The target is an anti-sigma factor antagonist from Planctomycetota.

Target sequence: MTERQHIVVTIIGELANVRFVDKRITDSANIEDLGEELFSLVTQDRMKHILLNFLGVEFMSSAALNKLITLDKKVKEVGGILRLCCLKDEIMEVFVLTRLNRVFDIRKTEAEALRAFGAES

Starting nanobody, numbered sequentially along the chain: QVQLVQSGGGLVQAGGSLRLSCAASVRTFDDYLMGWYRQAPGKQRELVADINPFGFTFYADSGKGRFTISRDNAKNTVYLQMNRLKPEDTAVYYCHAPNVFNAKNEAWGQGTQVTVSS

Computed backbone of the complex, before any changes:
Amino acid sequence: MTERQHIVVTIIGELANVRFVDKRITDSANIEDLGEELFSLVTQDRMKHILLNFLGVEFMSSAALNKLITLDKKVKEVGGILRLCCLKDEIMEVFVLTRLNRVFDIRKTEAEALRAFGAES
Amino acid sequence: QVQLVQSGGGLVQAGGSLRLSCAASVRTFDDYLMGWYRQAPGKQRELVADINPFGFTFYADSGKGRFTISRDNAKNTVYLQMNRLKPEDTAVYYCHAPNVFNAKNEAWGQGTQVTVSS
């Protein structure tokens, strides 16, 4: 029984398909918990393929973005693939300005991202 | 709204080193992309290096391998260490700080002359 407060995870084969619970991810205590929940996908659930679906996410602080960077490192360390999708334009603008768009594999839609994983339904 | 105060610079012989500093007057330094630009006479201002809030760095080809950008969030300060300087590095160097969540909230430093003699 995995108790996660900040993400919802749907397993599709070897892929963890992840949605965020909160629209605005800014509270420092919640961000630490969010980080631990994300990292547990790799460290506890042993997932190598992770899709983060940003549908409904309206804002993400620098601290929250740093957790995603750490997740990417952990996924790469186990030979996995992390992809993001459904970023609102405002969030994508932050990624572009900070060059995080060059770090992450970002897809426009969930369907596009799922096809990239080869888990097409 | 953000004030940037630069220090360092000056005259140095080719092969020498300089360290530029830029202190920012902000409470939320972690929200700022910090960068260094330079402008030589008759040239357009060009990016030299930047460092985002997460510590990721970018270096233009002109200084890659010789220049190192770093930031000290406790001191609200960004540094550019310039080694093995060449005469073509002669320029006015500017610190730049756009807010990553509001690009209209940006500042430029006053500029400092770096002169590299042969």

The structures and binding effects described here are all computational predictions, not measurements.

The first variant combines D50E and V100Y. In the starting binder, Asp50 in CDR2 forms a salt bridge with target Arg99, and Val100 in CDR3 rests against target Leu97 and Thr98. Our model estimates that the pair diminishes binding, so the starting design remains the current lead. The variant cannot be placed reliably on the target, which leaves no contacts to interpret and no way to separate the substitutions.

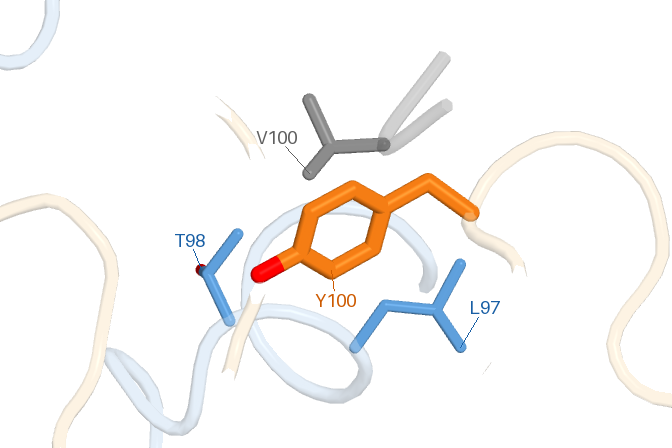
The binder's V100Y beside target Leu97 and Thr98, with the old side chain in gray, the new one in orange and target residues in blue. Only one of the repeated predictions is pictured each time, with dashes for its possible hydrogen bonds; the text follows the consensus of the predictions, so the two can differ.

Next come F56M and P98I. The binder's Phe56 in CDR2 lies against target Ile69, Leu100 and Val103, while its Pro98 in CDR3 makes no consistent contact. The predicted outcome for binding is a large improvement, and both substitutions enter the current lead. Met56 contacts target Leu100, and Ile98 still has no steady partner. A flexible methionine may suit this hydrophobic patch, or replacing proline may let CDR3 settle differently, but neither substitution can be credited alone.

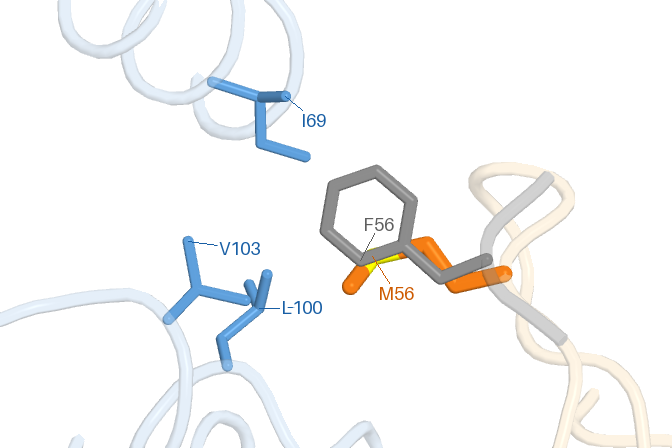
F56M beside target Ile69, Leu100 and Val103.

M56I replaces the methionine that now touches target Leu100. It is predicted to make the nanobody bind worse, so Met56 stays. Isoleucine only grazes target Ile69, Leu100 and Val103. Both side chains are hydrophobic, so the shorter, branched one probably lacks the necessary reach.

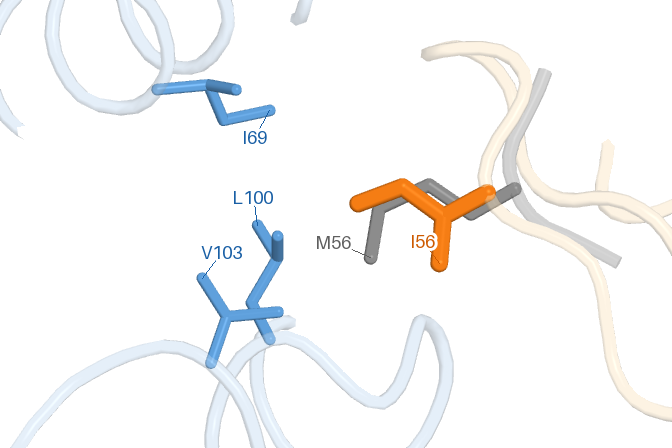
M56I with target Ile69, Leu100 and Val103.

D50L removes the binder's charged partner for target Arg99. Our model estimates that binding is essentially unchanged, and the current lead keeps Asp50. Leucine makes only glancing contact with the arginine. The salt bridge may bring little net benefit, as often happens when pairing charges costs them favorable interactions with water.

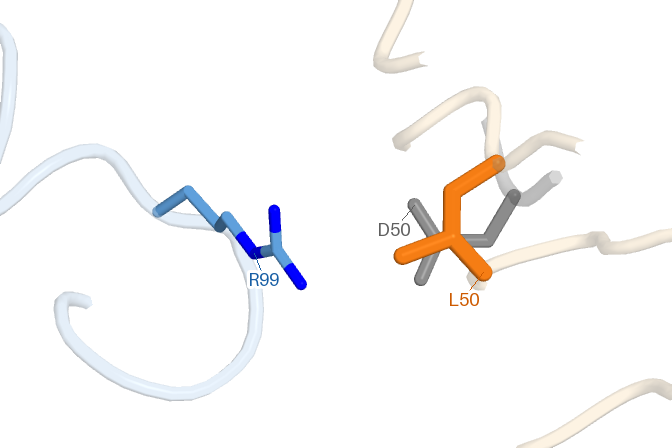
D50L next to target Arg99.

F58D puts an acid in place of the CDR2 ring that leans on target Arg99. The computed result is a decline in binding, so Phe58 is retained. Asp58 keeps contact with the arginine and adds a salt bridge. Presumably that does not repay the loss of a broad aromatic face, especially as the binder's Asp50 already offers a countercharge.

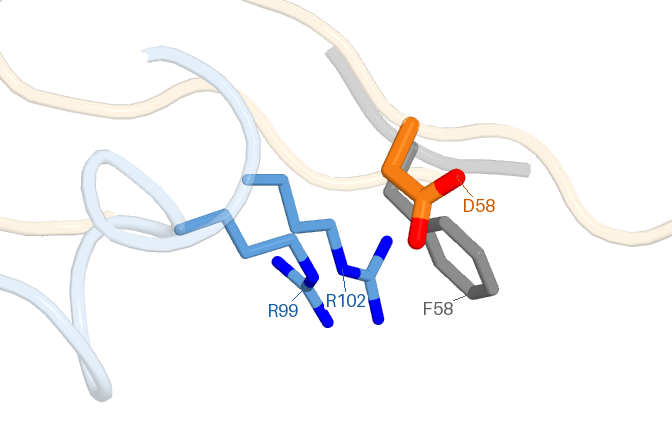
F58D with target Arg99 and Arg102.

F101G removes a CDR3 side chain that nestles among target Phe59, Ser61, Ser62, Leu65 and Val94. The variant is expected to bind far worse and is dropped. Glycine retains only a faint contact with target Phe59. It likely leaves hydrophobic surface uncovered and may also loosen the loop.

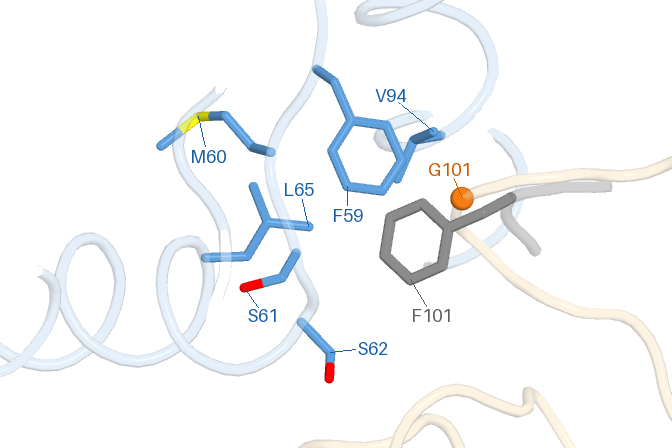
F101G among target Phe59, Met60, Ser61, Ser62, Leu65 and Val94.

N52V changes a CDR2 asparagine that sits against target Thr98 and hydrogen-bonds to its backbone. Our model estimates weaker binding, and Asn52 stays. Valine still touches the threonine, but its side chain cannot make the hydrogen bond. The binder's Phe54 and Phe101 also lose contact with target Ser62, and its Met56 with target Leu100, suggesting that the asparagine helps position the wider interface.

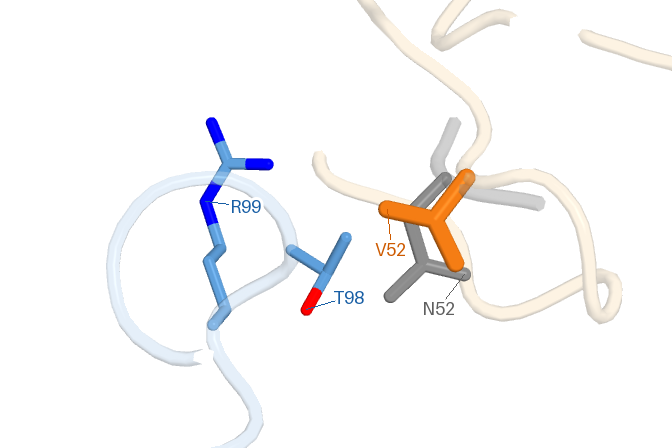
N52V near target Thr98 and Arg99.

V100L lengthens the CDR3 valine, which in the current lead contacts target Thr98. The predicted outcome is a large decline in binding, so it is not kept. Leucine reaches target Leu97 as well as Thr98, and the backbone of the binder's Asp30 gains a hydrogen bond to target Ser62. These added contacts do not explain the result, though losing valine's branch next to the backbone could matter.

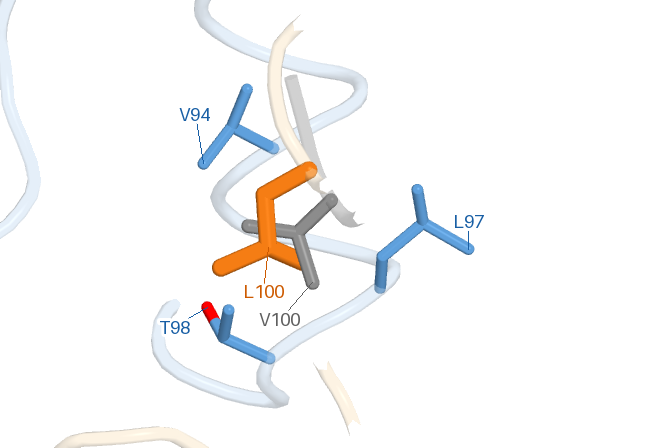
V100L beside target Val94, Leu97 and Thr98.

V100I enlarges the same valine, again starting from its contact with target Thr98. This is predicted to make the nanobody bind far better, and it joins the current lead. Ile100 lies against target Val94, Leu97 and Thr98 along a helix. Since isoleucine and leucine are the same size, shape is the likely difference: isoleucine adds hydrophobic surface while preserving valine's beta branching.

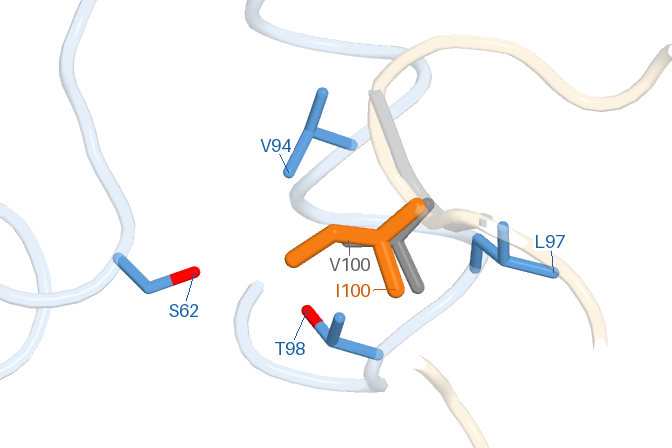
V100I with target Ser62, Val94, Leu97 and Thr98.

F54W expands the CDR2 ring that contacts target Ser62, Leu65, Asn66, Ile69, Thr98 and Leu100. Our model estimates that it boosts binding, and Trp54 is carried forward. Tryptophan keeps all those neighbors and adds a hydrogen bond to the backbone of target Ser62. The indole seems well suited to this partly polar site between helices, offering both a broad ring and an NH donor.

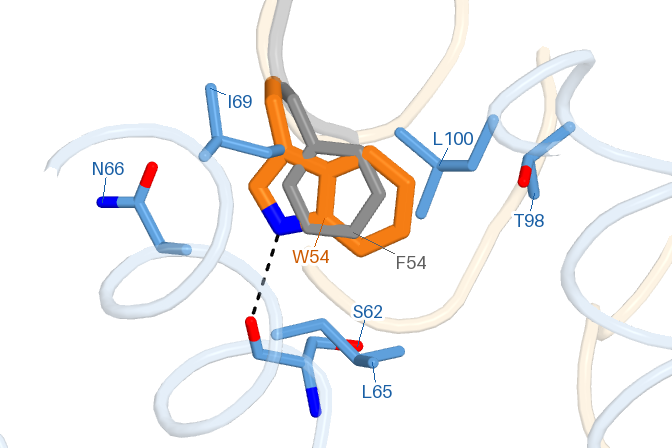
F54W among target Ser62, Leu65, Asn66, Ile69, Thr98 and Leu100.

F58V and F101W are made together. The binder's Phe58 rests on target Arg99, and its Phe101 now touches target Phe59, Ser61, Leu65 and Val94. The computed outcome is a steep decline in binding, and neither is adopted. Val58 still meets the arginine, while Trp101 keeps the old contacts and adds target Met60. The contacts offer no clear explanation, and either substitution could contribute.

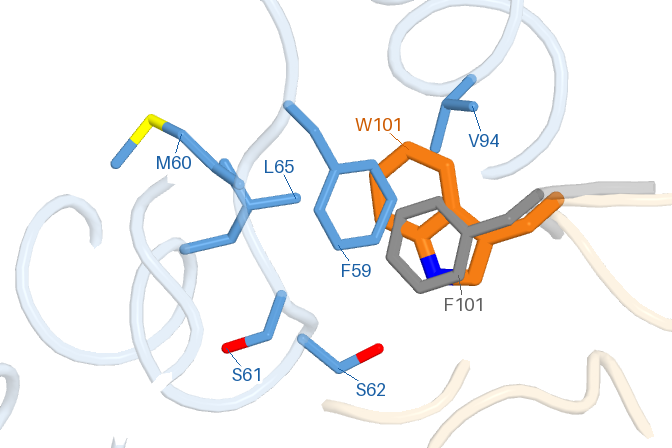
F101W, from the paired variant, with target Phe59, Met60, Ser61, Ser62, Leu65 and Val94.

P53S replaces a CDR2 proline that only brushes target Thr98. The nanobody is predicted to bind far worse, so Pro53 remains. Serine makes a similarly light contact, now with target Ser62. Direct contacts account for little here. More likely, proline's restricted backbone holds the neighboring binder residues Asn52 and Trp54 in place.

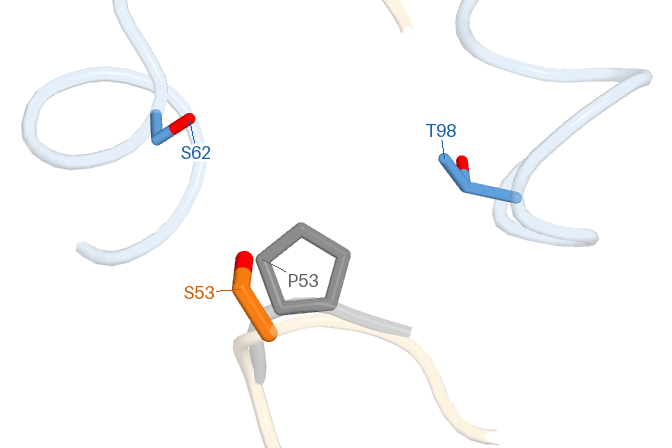
P53S near target Ser62 and Thr98.

Another variant pairs L33S with P53G. The binder's Leu33 in CDR1 sits against target Leu97, and its Pro53 skims target Thr98. Our model estimates reduced binding, leaving the current lead unchanged. Ser33 hydrogen-bonds to the backbone of target Leu97, and Gly53 has no stable contact. Elsewhere, binder Asp50 settles against target Arg99, while binder Asp30 loses its backbone hydrogen bond to target Ser62. A looser CDR2 would fit the P53S result, but the effect of L33S cannot be separated out.

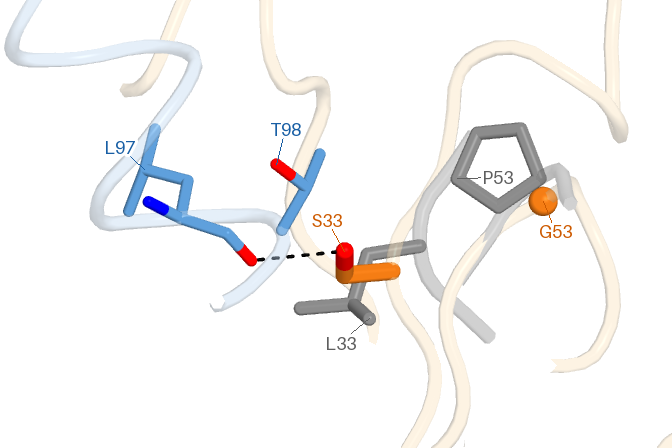
L33S and P53G with target Leu97 and Thr98.

F101L puts an aliphatic side chain where the binder's ring meets target Phe59, Ser61, Leu65 and Val94. The predicted result is a decline in binding, and Phe101 stays. Leucine holds on to target Phe59 alone, and the backbone bond from binder Asp30 to target Ser62 disappears. Leucine is apparently too small, or the wrong shape, to span this site.

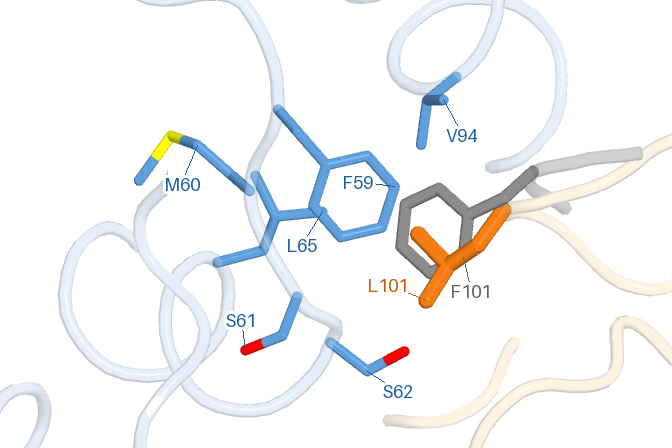
F101L among target Phe59, Met60, Ser61, Ser62, Leu65 and Val94.

D50E and F101P alter both the salt bridge partner of target Arg99 and the ring contacting target Phe59, Ser61, Leu65 and Val94. The variant is expected to bind far worse and is set aside. Glu50 preserves the salt bridge, but Pro101 scarcely reaches target Phe59. Binder Asn52 also loses its packing against target Thr98, and binder Ile100 loses target Val94 and Leu97. Removing the ring is a plausible cause given the earlier variants, although D50E may contribute.

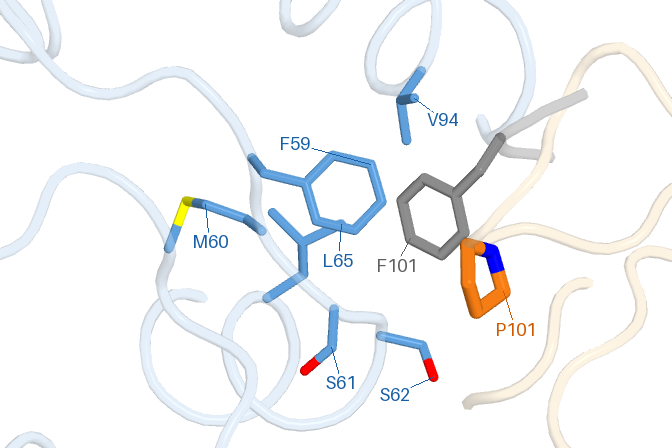
F101P with target Phe59, Met60, Ser61, Ser62, Leu65 and Val94.

F58M and I100L replace the binder's ring on target Arg99 and its isoleucine on target Val94, Leu97 and Thr98. Our model estimates that binding is greatly diminished, so neither is kept. No trustworthy arrangement of the complex emerges, leaving the new contacts unknown. The result agrees with V100L but does not isolate the leucine's effect.

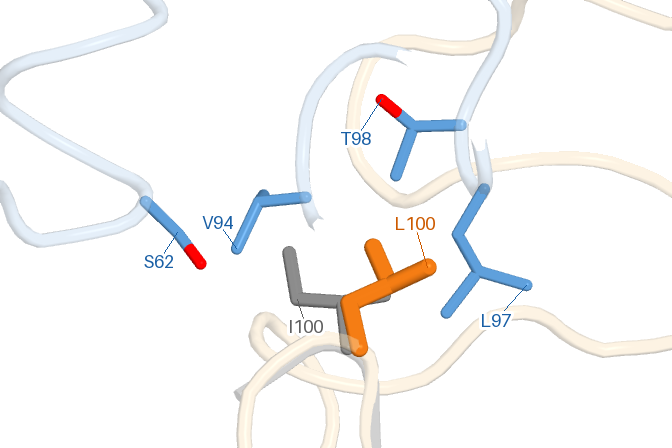
I100L, overlaid on the current lead's pose, with target Ser62, Val94, Leu97 and Thr98.

F101W is now tested alone, enlarging the ring that touches target Phe59, Ser61, Leu65 and Val94. The computed outcome is a decline in binding, and phenylalanine is retained. Tryptophan keeps those contacts, reaches target Met60 and hydrogen-bonds to target Ser62, so the contacts alone do not explain the loss. Its bulk may be awkward to accommodate. The steeper fall in the earlier pairing suggests that F58V carries a cost too.

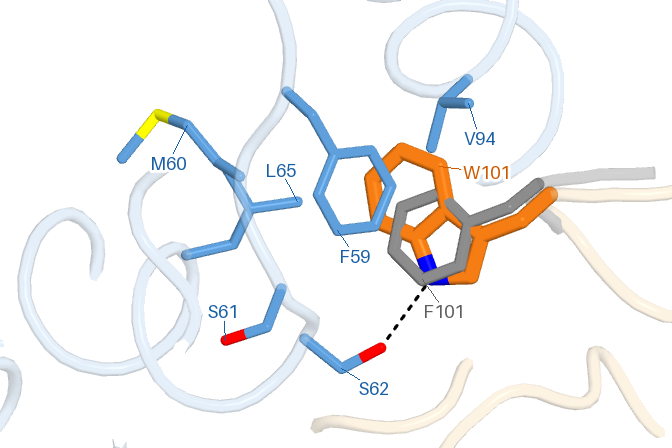
F101W alone among target Phe59, Met60, Ser61, Ser62, Leu65 and Val94.

D30E lengthens a CDR1 residue whose backbone hydrogen-bonds to target Ser62. The nanobody is predicted to bind about as well as before, and Asp30 stays. Glu30 makes the same bond, probably because a main-chain interaction is fairly indifferent to such a conservative side-chain change.

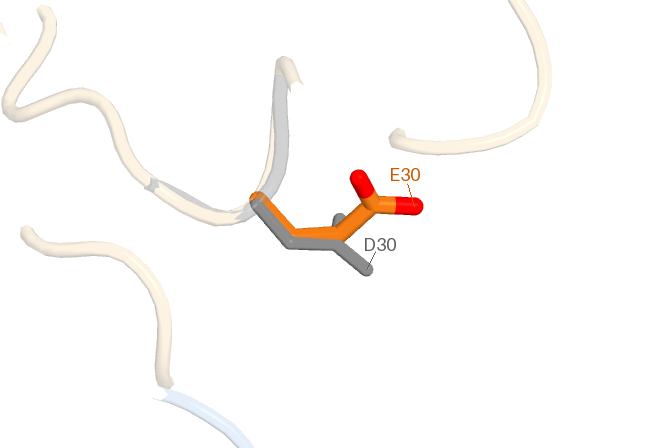
D30E on the binder, with no target residues drawn.

D31Y replaces the adjacent CDR1 aspartate, which also hydrogen-bonds to target Ser62. Our model estimates that it sharply diminishes binding, and it is not adopted. Tyrosine lies against the serine without the hydrogen bond, and binder Phe101 gains a contact with that serine too. A small polar acceptor appears to suit this spot better than a bulky ring.

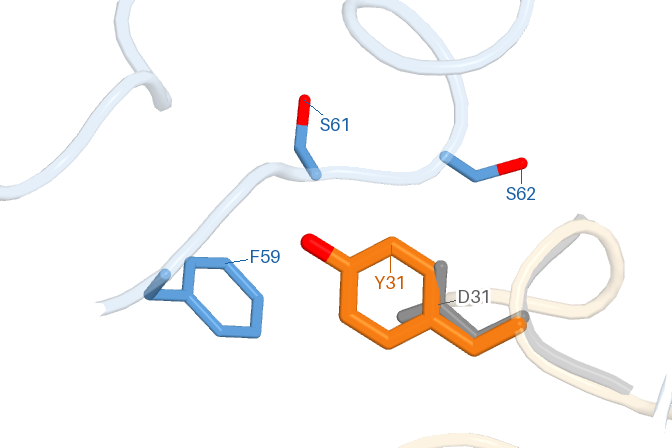
D31Y near target Phe59, Ser61 and Ser62.

The best design overall carries F54W, F56M, P98I and V100I. It is predicted to bind far better than the starting nanobody, and its interface is modelled with confidence.

Final sequence: QVQLVQSGGGLVQAGGSLRLSCAASVRTFDDYLMGWYRQAPGKQRELVADINPWGMTFYADSGKGRFTISRDNAKNTVYLQMNRLKPEDTAVYYCHAINIFNAKNEAWGQGTQVTVSS

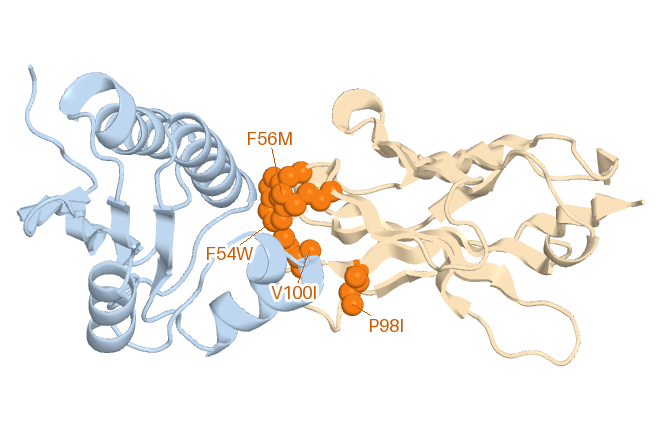
The final complex, with the target in pale blue, the binder in pale orange and side chains that differ from the start as orange spheres.

For this target, the predictions favor carefully shaped hydrophobic side chains supported by hydrogen bonds. In the binder's CDR2, that means Trp54 between the target helices and an aromatic Phe58 against target Arg99. Methionine is preferred to isoleucine at binder position 56, where it reaches target Ile69, Leu100 and Val103 in the final model. It arrives together with Ile98, so their shares of the gain are unknown. In CDR3, the predictions favor beta-branched Ile100 against target Val94, Leu97 and Thr98, and Phe101 beside target Phe59 and Leu65.

They also favor keeping the binder's Asp31 and Asn52 as hydrogen-bond partners for target Ser62 and Thr98, and its Pro53, probably for loop shape. Binder positions 30 and 50 look more forgiving, on limited evidence. The changes to avoid are leucine at binder position 100, either smaller or larger side chains at 101, and trading the ring at 58 for a charge. Extra contacts do not reliably improve predicted binding here, so fit appears to be the better guide.